# Mutating an antibody Fv against the sulfurtransferase subunit TusB

The target was TusB, a sulfurtransferase complex subunit from a Candidatus Bathyarchaeota archaeon. Its site spanned helices and the C-terminal strand, mixing hydrophobic side chains with acidic ones.

Target sequence: MLLVVLGSGEEGERDALLEMIGRGTLLLLVHGACKFAADEGFREEARRRGVKLFALREDLEEGGLLDQKIDCVEVVDYDGWVRLLEGCESVFSWL

Starting Fv: VH: QVQLQESGPGLVAPSQSLSITCTVSGFSLTRLSVNWVRQPPGKGLEWLGMITFFGKTSYNSALKSRLSISKDNSKSQVFLKMNSLHTDDTARYYCARVRKLVTDYWGQGTTVTVSS VL: DIVLTQSPASLSASVGETVTITCRASGNVGILFAWYQQKQGKSPQLLVYYVDKLADGVPSRFSGSGSGTQYSLKINSLQPDDFGSYYCQHYYGNIYTFGGGTKLEIK

Folding the sequences together gives this model.
Amino acid sequence: MLLVVLGSGEEGERDALLEMIGRGTLLLLVHGACKFAADEGFREEARRRGVKLFALREDLEEGGLLDQKIDCVEVVDYDGWVRLLEGCESVFSWL
Amino acid sequence: QVQLQESGPGLVAPSQSLSITCTVSGFSLTRLSVNWVRQPPGKGLEWLGMITFFGKTSYNSALKSRLSISKDNSKSQVFLKMNSLHTDDTARYYCARVRKLVTDYWGQGTTVTVSS
Amino acid sequence: DIVLTQSPASLSASVGETVTITCRASGNVGILFAWYQQKQGKSPQLLVYYVDKLADGVPSRFSGSGSGTQYSLKINSLQPDDFGSYYCQHYYGNIYTFGGGTKLEIK
């Protein structure tokens, strides 16, 4: 199981990363990337590739995004982030 | 078990290049990343750069123009190259394993002295 | 780049005392924050990771804490084996950064 932590808000970097991952990947959105949790096209492509999406609650709050309907994205807090890090064999970050 | 071992030139002249090899065992470079860190005599730790398990590199911004990190997964080796050496580059150089974004195992380090 | 300012640079304390070492970050670094211990002539060793998690074999008299821009390492009931140097470290923007270090000397 691979955990990828994406923090960059750049669509080009997001898309490049998404091309490299698939089934068996957990993708956690933090920092500027948390805005992608509200992007329907991005969520659909992640689902198509078998990638499971997470977003950090603290960053969604900071970005004013908690009020949005975010289907198929699991919201986690800092304790949830630690659990993801500990539960995966491999971790990569693109912050 | 997990081991990292640095092998370097010992003494290098100013303006030349430094090459250090980190040989790892007990884990695979296809699964875990490696950091490079140096420590000048009597001074603190300075992060130099990292190579991820899939080959992406990142570098200390102040040193980036002089650094290159590469690896050979099949030989379990990571390579550090630093160009245009100054005497201030005299330090003990470490490679260290990164697991789940944490630097958890360090090599013993190798001392490099930059002197005429 | 986020800068870590570690204080104090050096500290003398007696066995049995409690000491606190602090790190201030120039920006919010979240949970990817660690502390390392380095004894004289040895490689650094991981002490605390993810802010407050103790590495394997680290005594419970050590504790990490902090959030946002301020982080601390506390050593309760100081022992002779605890002297050496301590470094904070964070990971942000694909960059690892160390604090300047604290040299802990036993009185």

Binder residues are marked HC (heavy chain) or LC (light chain) and numbered sequentially along each chain. All structures and effects on binding were computed, not measured.

Initially, CDR-H2 gathered around target Phe92, CDR-H3 lay against target Leu85, Glu86 and Val91, and CDR-L1 covered target Tyr78 and Trp81. Each trial mutated the baseline, meaning the best design so far.

## Trial 1: HC Lys56 to Ser, LC Tyr50 to Val

Predicted binding was greatly reduced. HC Lys56 in CDR-H2 had rested on target Trp94, and LC Tyr50 in CDR-L2 on target Leu85. Both replacements were smaller, but the variant could not be placed reliably, leaving the cause uncertain.

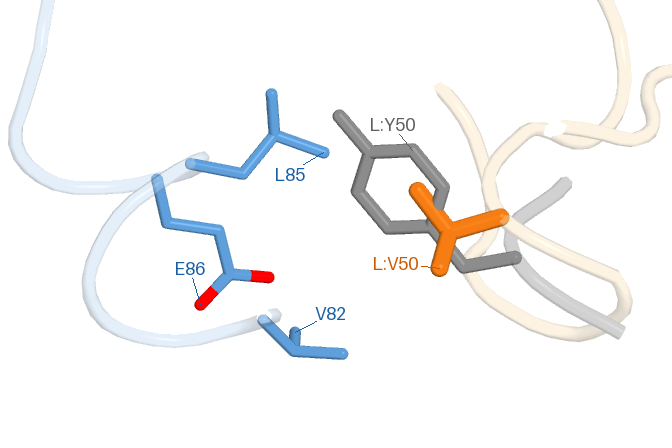
LC Tyr50 to Val, with the old side chain gray, the new one orange, and target Val82, Leu85 and Glu86 blue. Throughout, dashed lines are the polar contacts of just the one model drawn; the text follows the consensus of the predictions, so the two can differ.

## Trial 2: HC Lys56 to Arg, HC Lys100 to Arg, LC Gly30 to Arg, LC Lys53 to Arg

These mutations were predicted to boost binding and became the baseline. In CDR-L1, where glycine had only grazed target Tyr78, LC Arg30 formed salt bridges with target Asp59 and Glu62, hydrogen-bonded to His31 and lay against Tyr78 and Trp81. LC Arg53 in CDR-L2 gained a salt bridge with target Glu86.

The HC arginines largely preserved the lysines' contacts. The gain therefore probably came from long, positive LC side chains reaching acidic residues, although no mutation was tested alone.

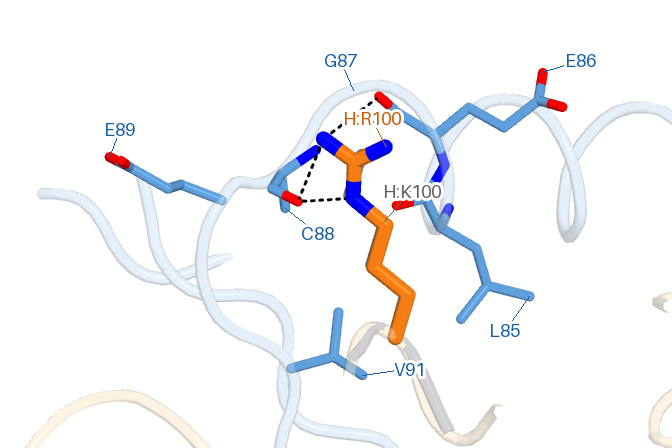
HC Lys100 to Arg beside target Leu85, Glu86, Cys88 and Val91.

## Trial 3: LC Tyr50 to Ile, LC Gly93 to Arg

The variant scored far below the baseline. LC Tyr50 had covered target Val82 and Leu85, while LC Gly93 in CDR-L3 had brushed target Leu95. No dependable structure showed whether losing the ring or adding a bulky charge mattered more.

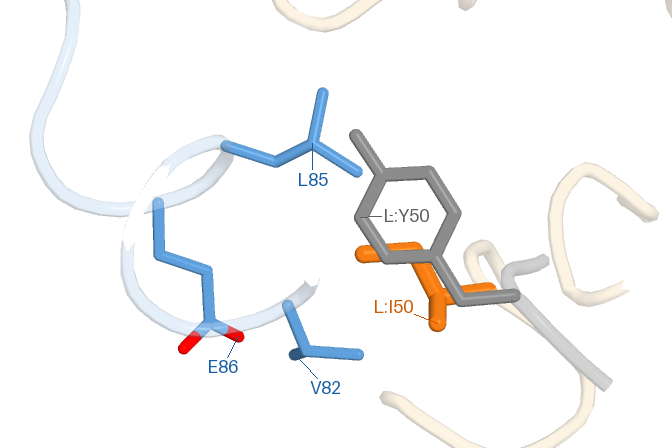
LC Tyr50 to Ile near target Val82, Leu85 and Glu86.

## Trial 4: LC Tyr50 to Gln, LC Asn94 to Lys

Predicted affinity was much lower. Polar glutamine may have been a poor partner for target Val82 and Leu85, and lysine replaced a CDR-L3 residue that had hydrogen-bonded to the backbone of target Leu95. The new contacts could not be modelled with confidence.

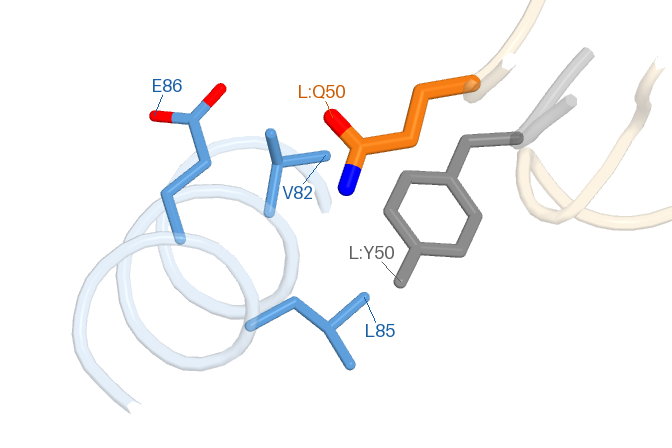
LC Tyr50 to Gln near target Val82, Leu85 and Glu86.

## Trial 5: LC Tyr50 to Val, LC Tyr91 to Ser, LC Asn94 to Lys

Predicted binding was improved, and all three mutations were carried forward. LC Val50 kept a hydrophobic contact with target Val82, but the CDR-L3 changes gave up hydrogen bonds to target Ser93 and Leu95. HC Arg100 also lost some backbone hydrogen bonds. In exchange, LC Tyr49 hydrogen-bonded to target Glu86, and LC Tyr92 met target Leu95.

These contacts did not clearly explain the gain. LC Val50 and LC Lys94 had each appeared in a losing variant, so their effects may have depended on the accompanying mutations.

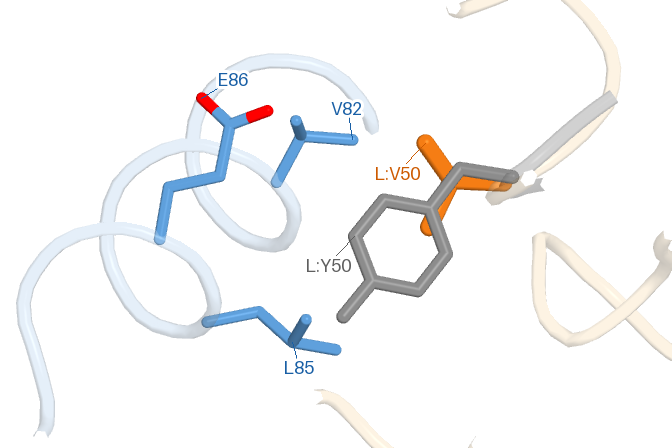
LC Tyr50 to Val near target Val82, Leu85 and Glu86.

## Trial 6: HC Thr52 to Ser, HC Arg56 to Ser, LC Arg30 to Gly

This combination was predicted to diminish binding. HC Thr52 had touched target Phe92, and HC Arg56 target Met20, but neither serine held a stable contact. Removing LC Arg30 erased its salt bridge to target Asp59 and its packing against aromatic rings, plausibly the larger cost.

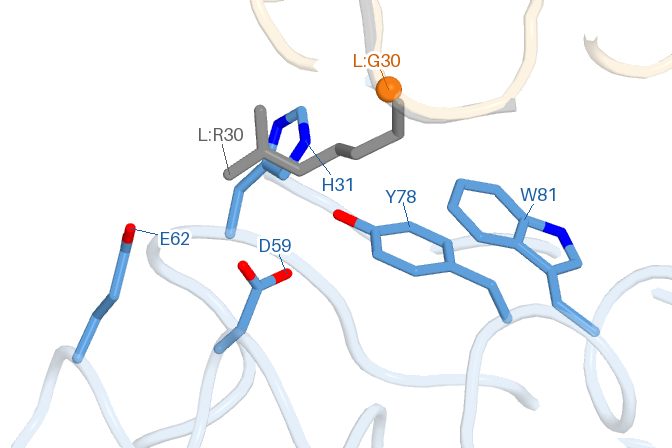
LC Arg30 to Gly beside target His31, Asp59, Glu62, Tyr78 and Trp81.

## Trial 7: HC Phe53 to Leu, HC Phe54 to Tyr, LC Leu32 to Val, LC Lys94 to Phe

Predicted binding was sharply reduced. The CDR-H2 phenylalanines had covered target Leu2, Met20, Ser90 and Phe92. LC Leu32 had met target Trp81, while LC Lys94 contributed little contact. Reshaping the hydrophobic side chains may have spoiled their fit, but no reliable pose emerged to confirm this.

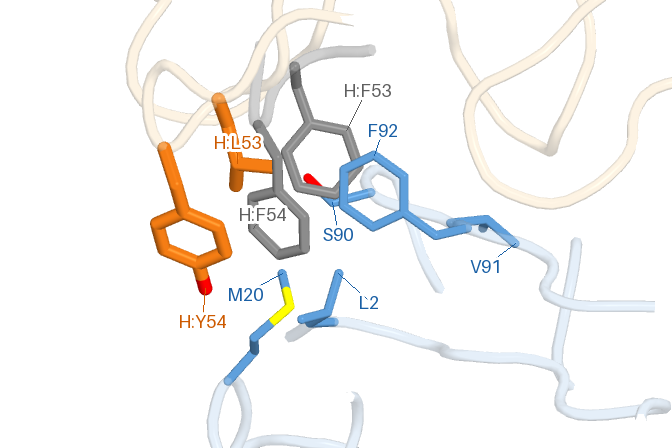
HC Phe53 to Leu and HC Phe54 to Tyr near target Leu2, Met20 and Phe92.

## Trial 8: LC Arg53 to Leu, LC Lys94 to Pro

The pair scored far below the baseline. Uncharged leucine could not replace the salt bridges from LC Arg53 to target Asp79 and Glu86, and both LC Ile31 and LC Val50 lost their packing against target Val82. LC Pro94, like the lysine, made only marginal contact, though it may have constrained CDR-L3.

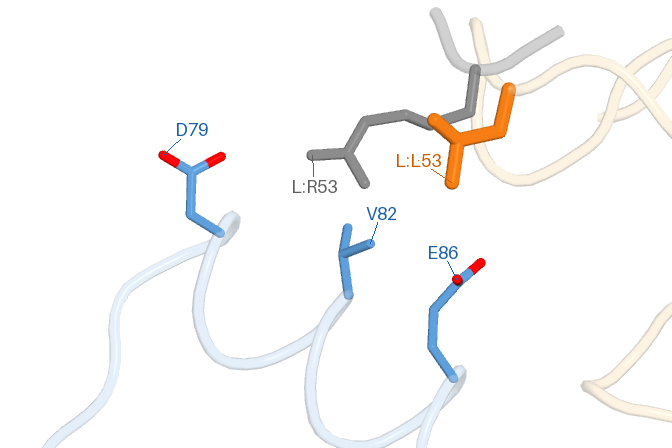
LC Arg53 to Leu beside target Asp79, Val82 and Glu86.

## Trial 9: HC Arg31 to Asn, LC Arg30 to Gly, LC Val50 to Tyr

Predicted affinity was far lower. HC Arg31 in CDR-H1 had paired with target Glu89, and LC Arg30 with target Asp59. Losing both charges probably weakened the match to this acidic surface, while tyrosine restored bulk near target Val82. The variant's placement remained uncertain.

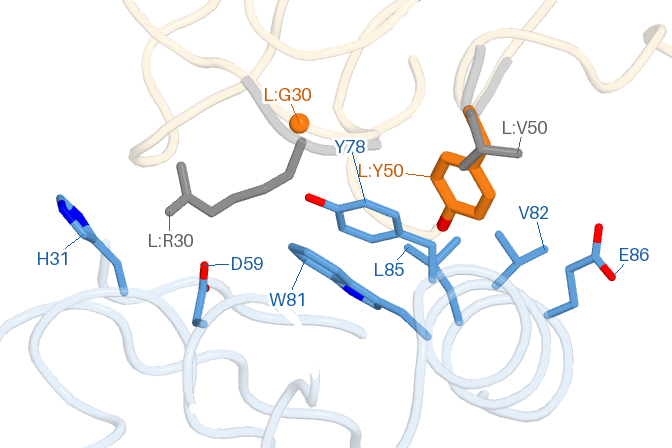
LC Arg30 to Gly and LC Val50 to Tyr, overlaid on the baseline pose, near target Asp59, Trp81 and Val82.

## Trial 10: HC Phe53 to Val, HC Leu101 to Val, LC Ser91 to Met, LC Gly93 to Gln

Together these were predicted to diminish binding greatly. HC Val53 lost the ring's contacts with target Leu2, Ser90 and Phe92. In CDR-H3, HC Val101 kept target Val91 but no longer reached Leu85 or Ser93, suggesting that both valines were too short. LC Met91 remained peripheral, and new contacts, including LC Gln93 against target Leu95, did not compensate.

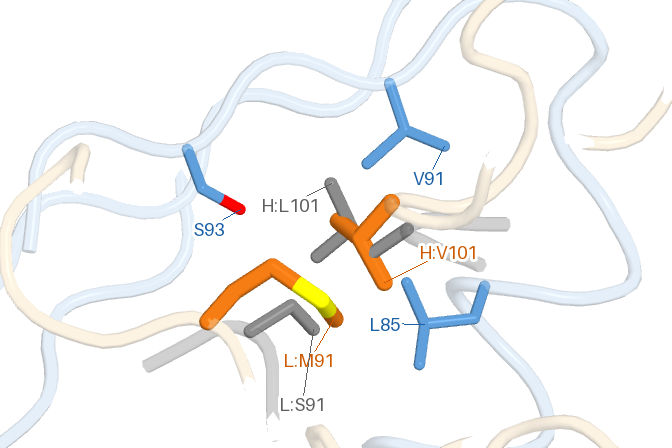
HC Leu101 to Val and LC Ser91 to Met with target Leu85, Val91 and Ser93.

## Trial 11: LC Arg30 to Gly, LC Ile31 to Phe

Predicted binding was strongly reduced. LC Phe31 stayed against target Tyr78 and Trp81 and traded Val82 for Leu56. The larger ring apparently could not offset the salt bridge and packing lost with LC Arg30, and may itself have fitted poorly.

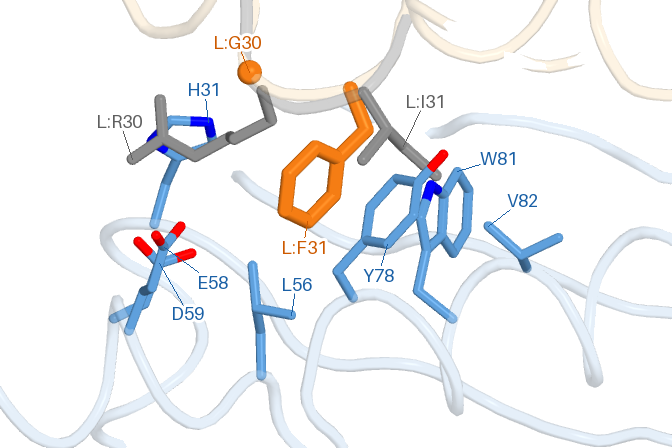
LC Arg30 to Gly and LC Ile31 to Phe near target Leu56, Asp59, Tyr78 and Trp81.

## Trial 12: HC Phe54 to His, HC Arg100 to Gln, LC Tyr49 to Leu

This design scored far below the baseline. HC Arg100 and the framework residue LC Tyr49 had both hydrogen-bonded to target Glu86, while HC Phe54 lay on target Met20. Leucine lacks a hydroxyl, glutamine a charge, and histidine is more polar than phenylalanine. Any of these could have mattered, but no trustworthy pose was obtained.

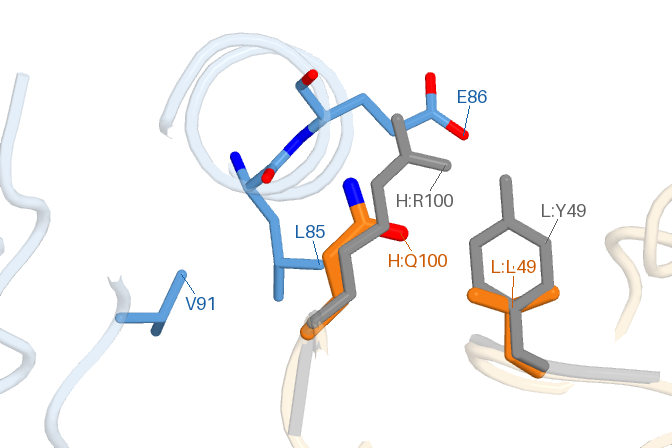
HC Arg100 to Gln and LC Tyr49 to Leu, overlaid on the baseline pose, near target Leu85, Glu86 and Val91.

## Trial 13: HC Arg31 to Tyr, LC Ile31 to Leu, LC Ser91 to Met

Predicted affinity was much lower. HC Tyr31 preserved a backbone hydrogen bond to target Ser90 but lost the salt bridge to Glu89. LC Leu31 retained target Tyr78 while losing Trp81 and Val82, and neighboring LC Arg30 lost its packing on Tyr78 and Trp81, suggesting that side-chain branching mattered here. LC Met91 only skimmed the target.

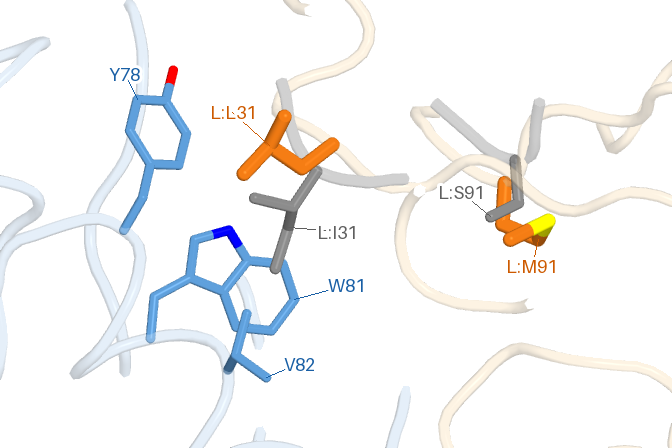
LC Ile31 to Leu and LC Ser91 to Met with target Tyr78, Trp81 and Val82.

## Trial 14: HC Leu101 to Phe, LC Asn28 to Asp, LC Tyr92 to Phe, LC Gly93 to Phe

Predicted binding was greatly reduced. HC Phe101 and LC Phe93 both added packing, reaching target Val5, so extra contact alone was insufficient. LC Phe92 lacked the tyrosine's hydrogen bond to target His31, and LC Asp28 lost a faint contact with target Tyr78. Crowding, the missing bond or added negative charge might have been responsible.

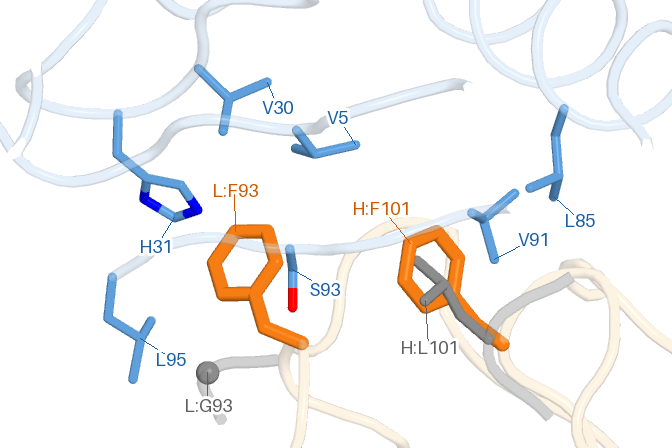
HC Leu101 to Phe and LC Gly93 to Phe near target Val5, Val91, Ser93 and Leu95.

## Trial 15: LC Tyr49 to Arg, LC Tyr92 to Ile, LC Gly93 to Ser

These mutations were predicted to diminish binding substantially. LC Arg49 formed a salt bridge with target Glu86, while HC Arg99 replaced HC Arg31 as the partner of target Glu89. LC Ser93 made little contact. LC Ile92 kept target Leu95 but lost the hydrogen bond to His31, again suggesting, without isolating, a role for the tyrosine hydroxyl.

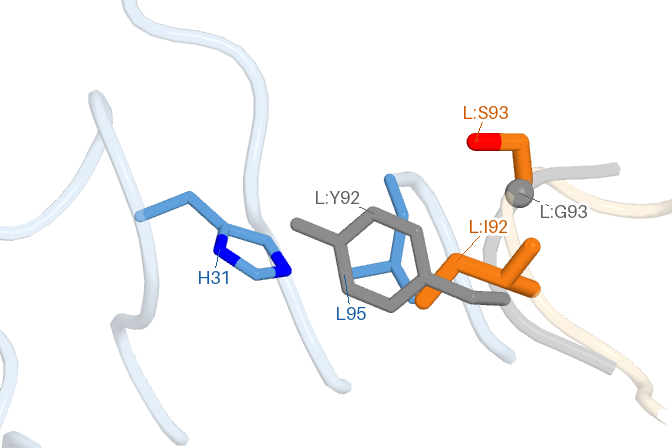
LC Tyr92 to Ile and LC Gly93 to Ser beside target His31 and Leu95.

## Trial 16: HC Thr52 to Ser, LC Tyr96 to Trp

The variant scored above the baseline, and both mutations were kept. HC Ser52 lay against target Phe92 as threonine had, and neither aromatic residue at LC position 96 made lasting contact with the target. Direct contacts did not explain the improvement.

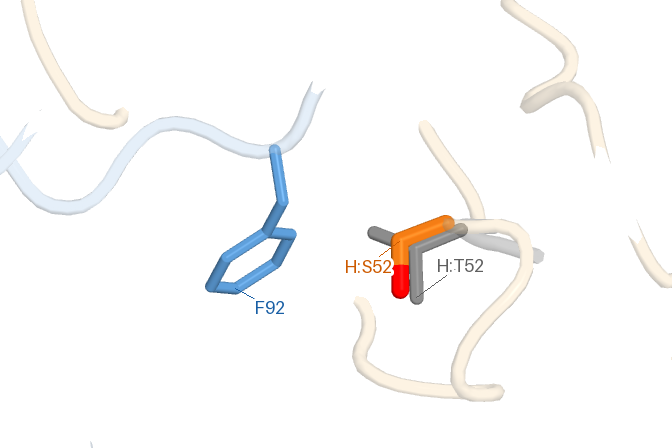
HC Thr52 to Ser beside target Phe92.

## The resulting design

The trial 16 design was the best overall, combining the mutations from trials 2, 5 and 16. It scored far above the starting Fv, and its interface was predicted with confidence.

Final Fv: VH: QVQLQESGPGLVAPSQSLSITCTVSGFSLTRLSVNWVRQPPGKGLEWLGMISFFGRTSYNSALKSRLSISKDNSKSQVFLKMNSLHTDDTARYYCARVRRLVTDYWGQGTTVTVSS VL: DIVLTQSPASLSASVGETVTITCRASGNVRILFAWYQQKQGKSPQLLVYVVDRLADGVPSRFSGSGSGTQYSLKINSLQPDDFGSYYCQHSYGKIWTFGGGTKLEIK

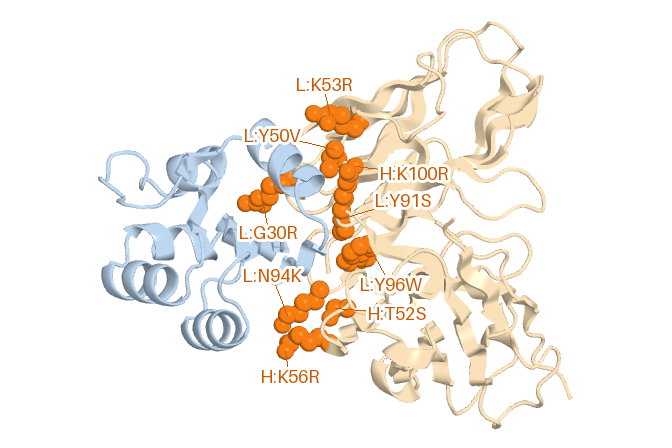
The final complex, with the target pale blue, the binder pale orange, and side chains differing from the start as orange spheres.

## What the predictions favored

The predictions favored arginines facing the target's acidic residues: LC Arg30 at Asp59, LC Arg53 at Glu86 and HC Arg31 at Glu89. Hydrogen bonds supplemented these, from HC Arg100 and LC Tyr49 to target Glu86 and from LC Tyr92 to target His31.

They also favored hydrophobic side chains of matching shape: HC Phe53 and HC Phe54 around target Phe92, HC Leu101 against target Leu85 and Val91, and LC Ile31, LC Leu32 and LC Val50 along the target helix bearing Tyr78, Trp81 and Val82.

Because mutations always came in groups, these individual preferences remained inferences. On that evidence, the changes to avoid were removing the salt-bridging arginines, shrinking HC Phe53, resizing HC Leu101, reshaping LC Ile31 and dropping the hydroxyl of LC Tyr92.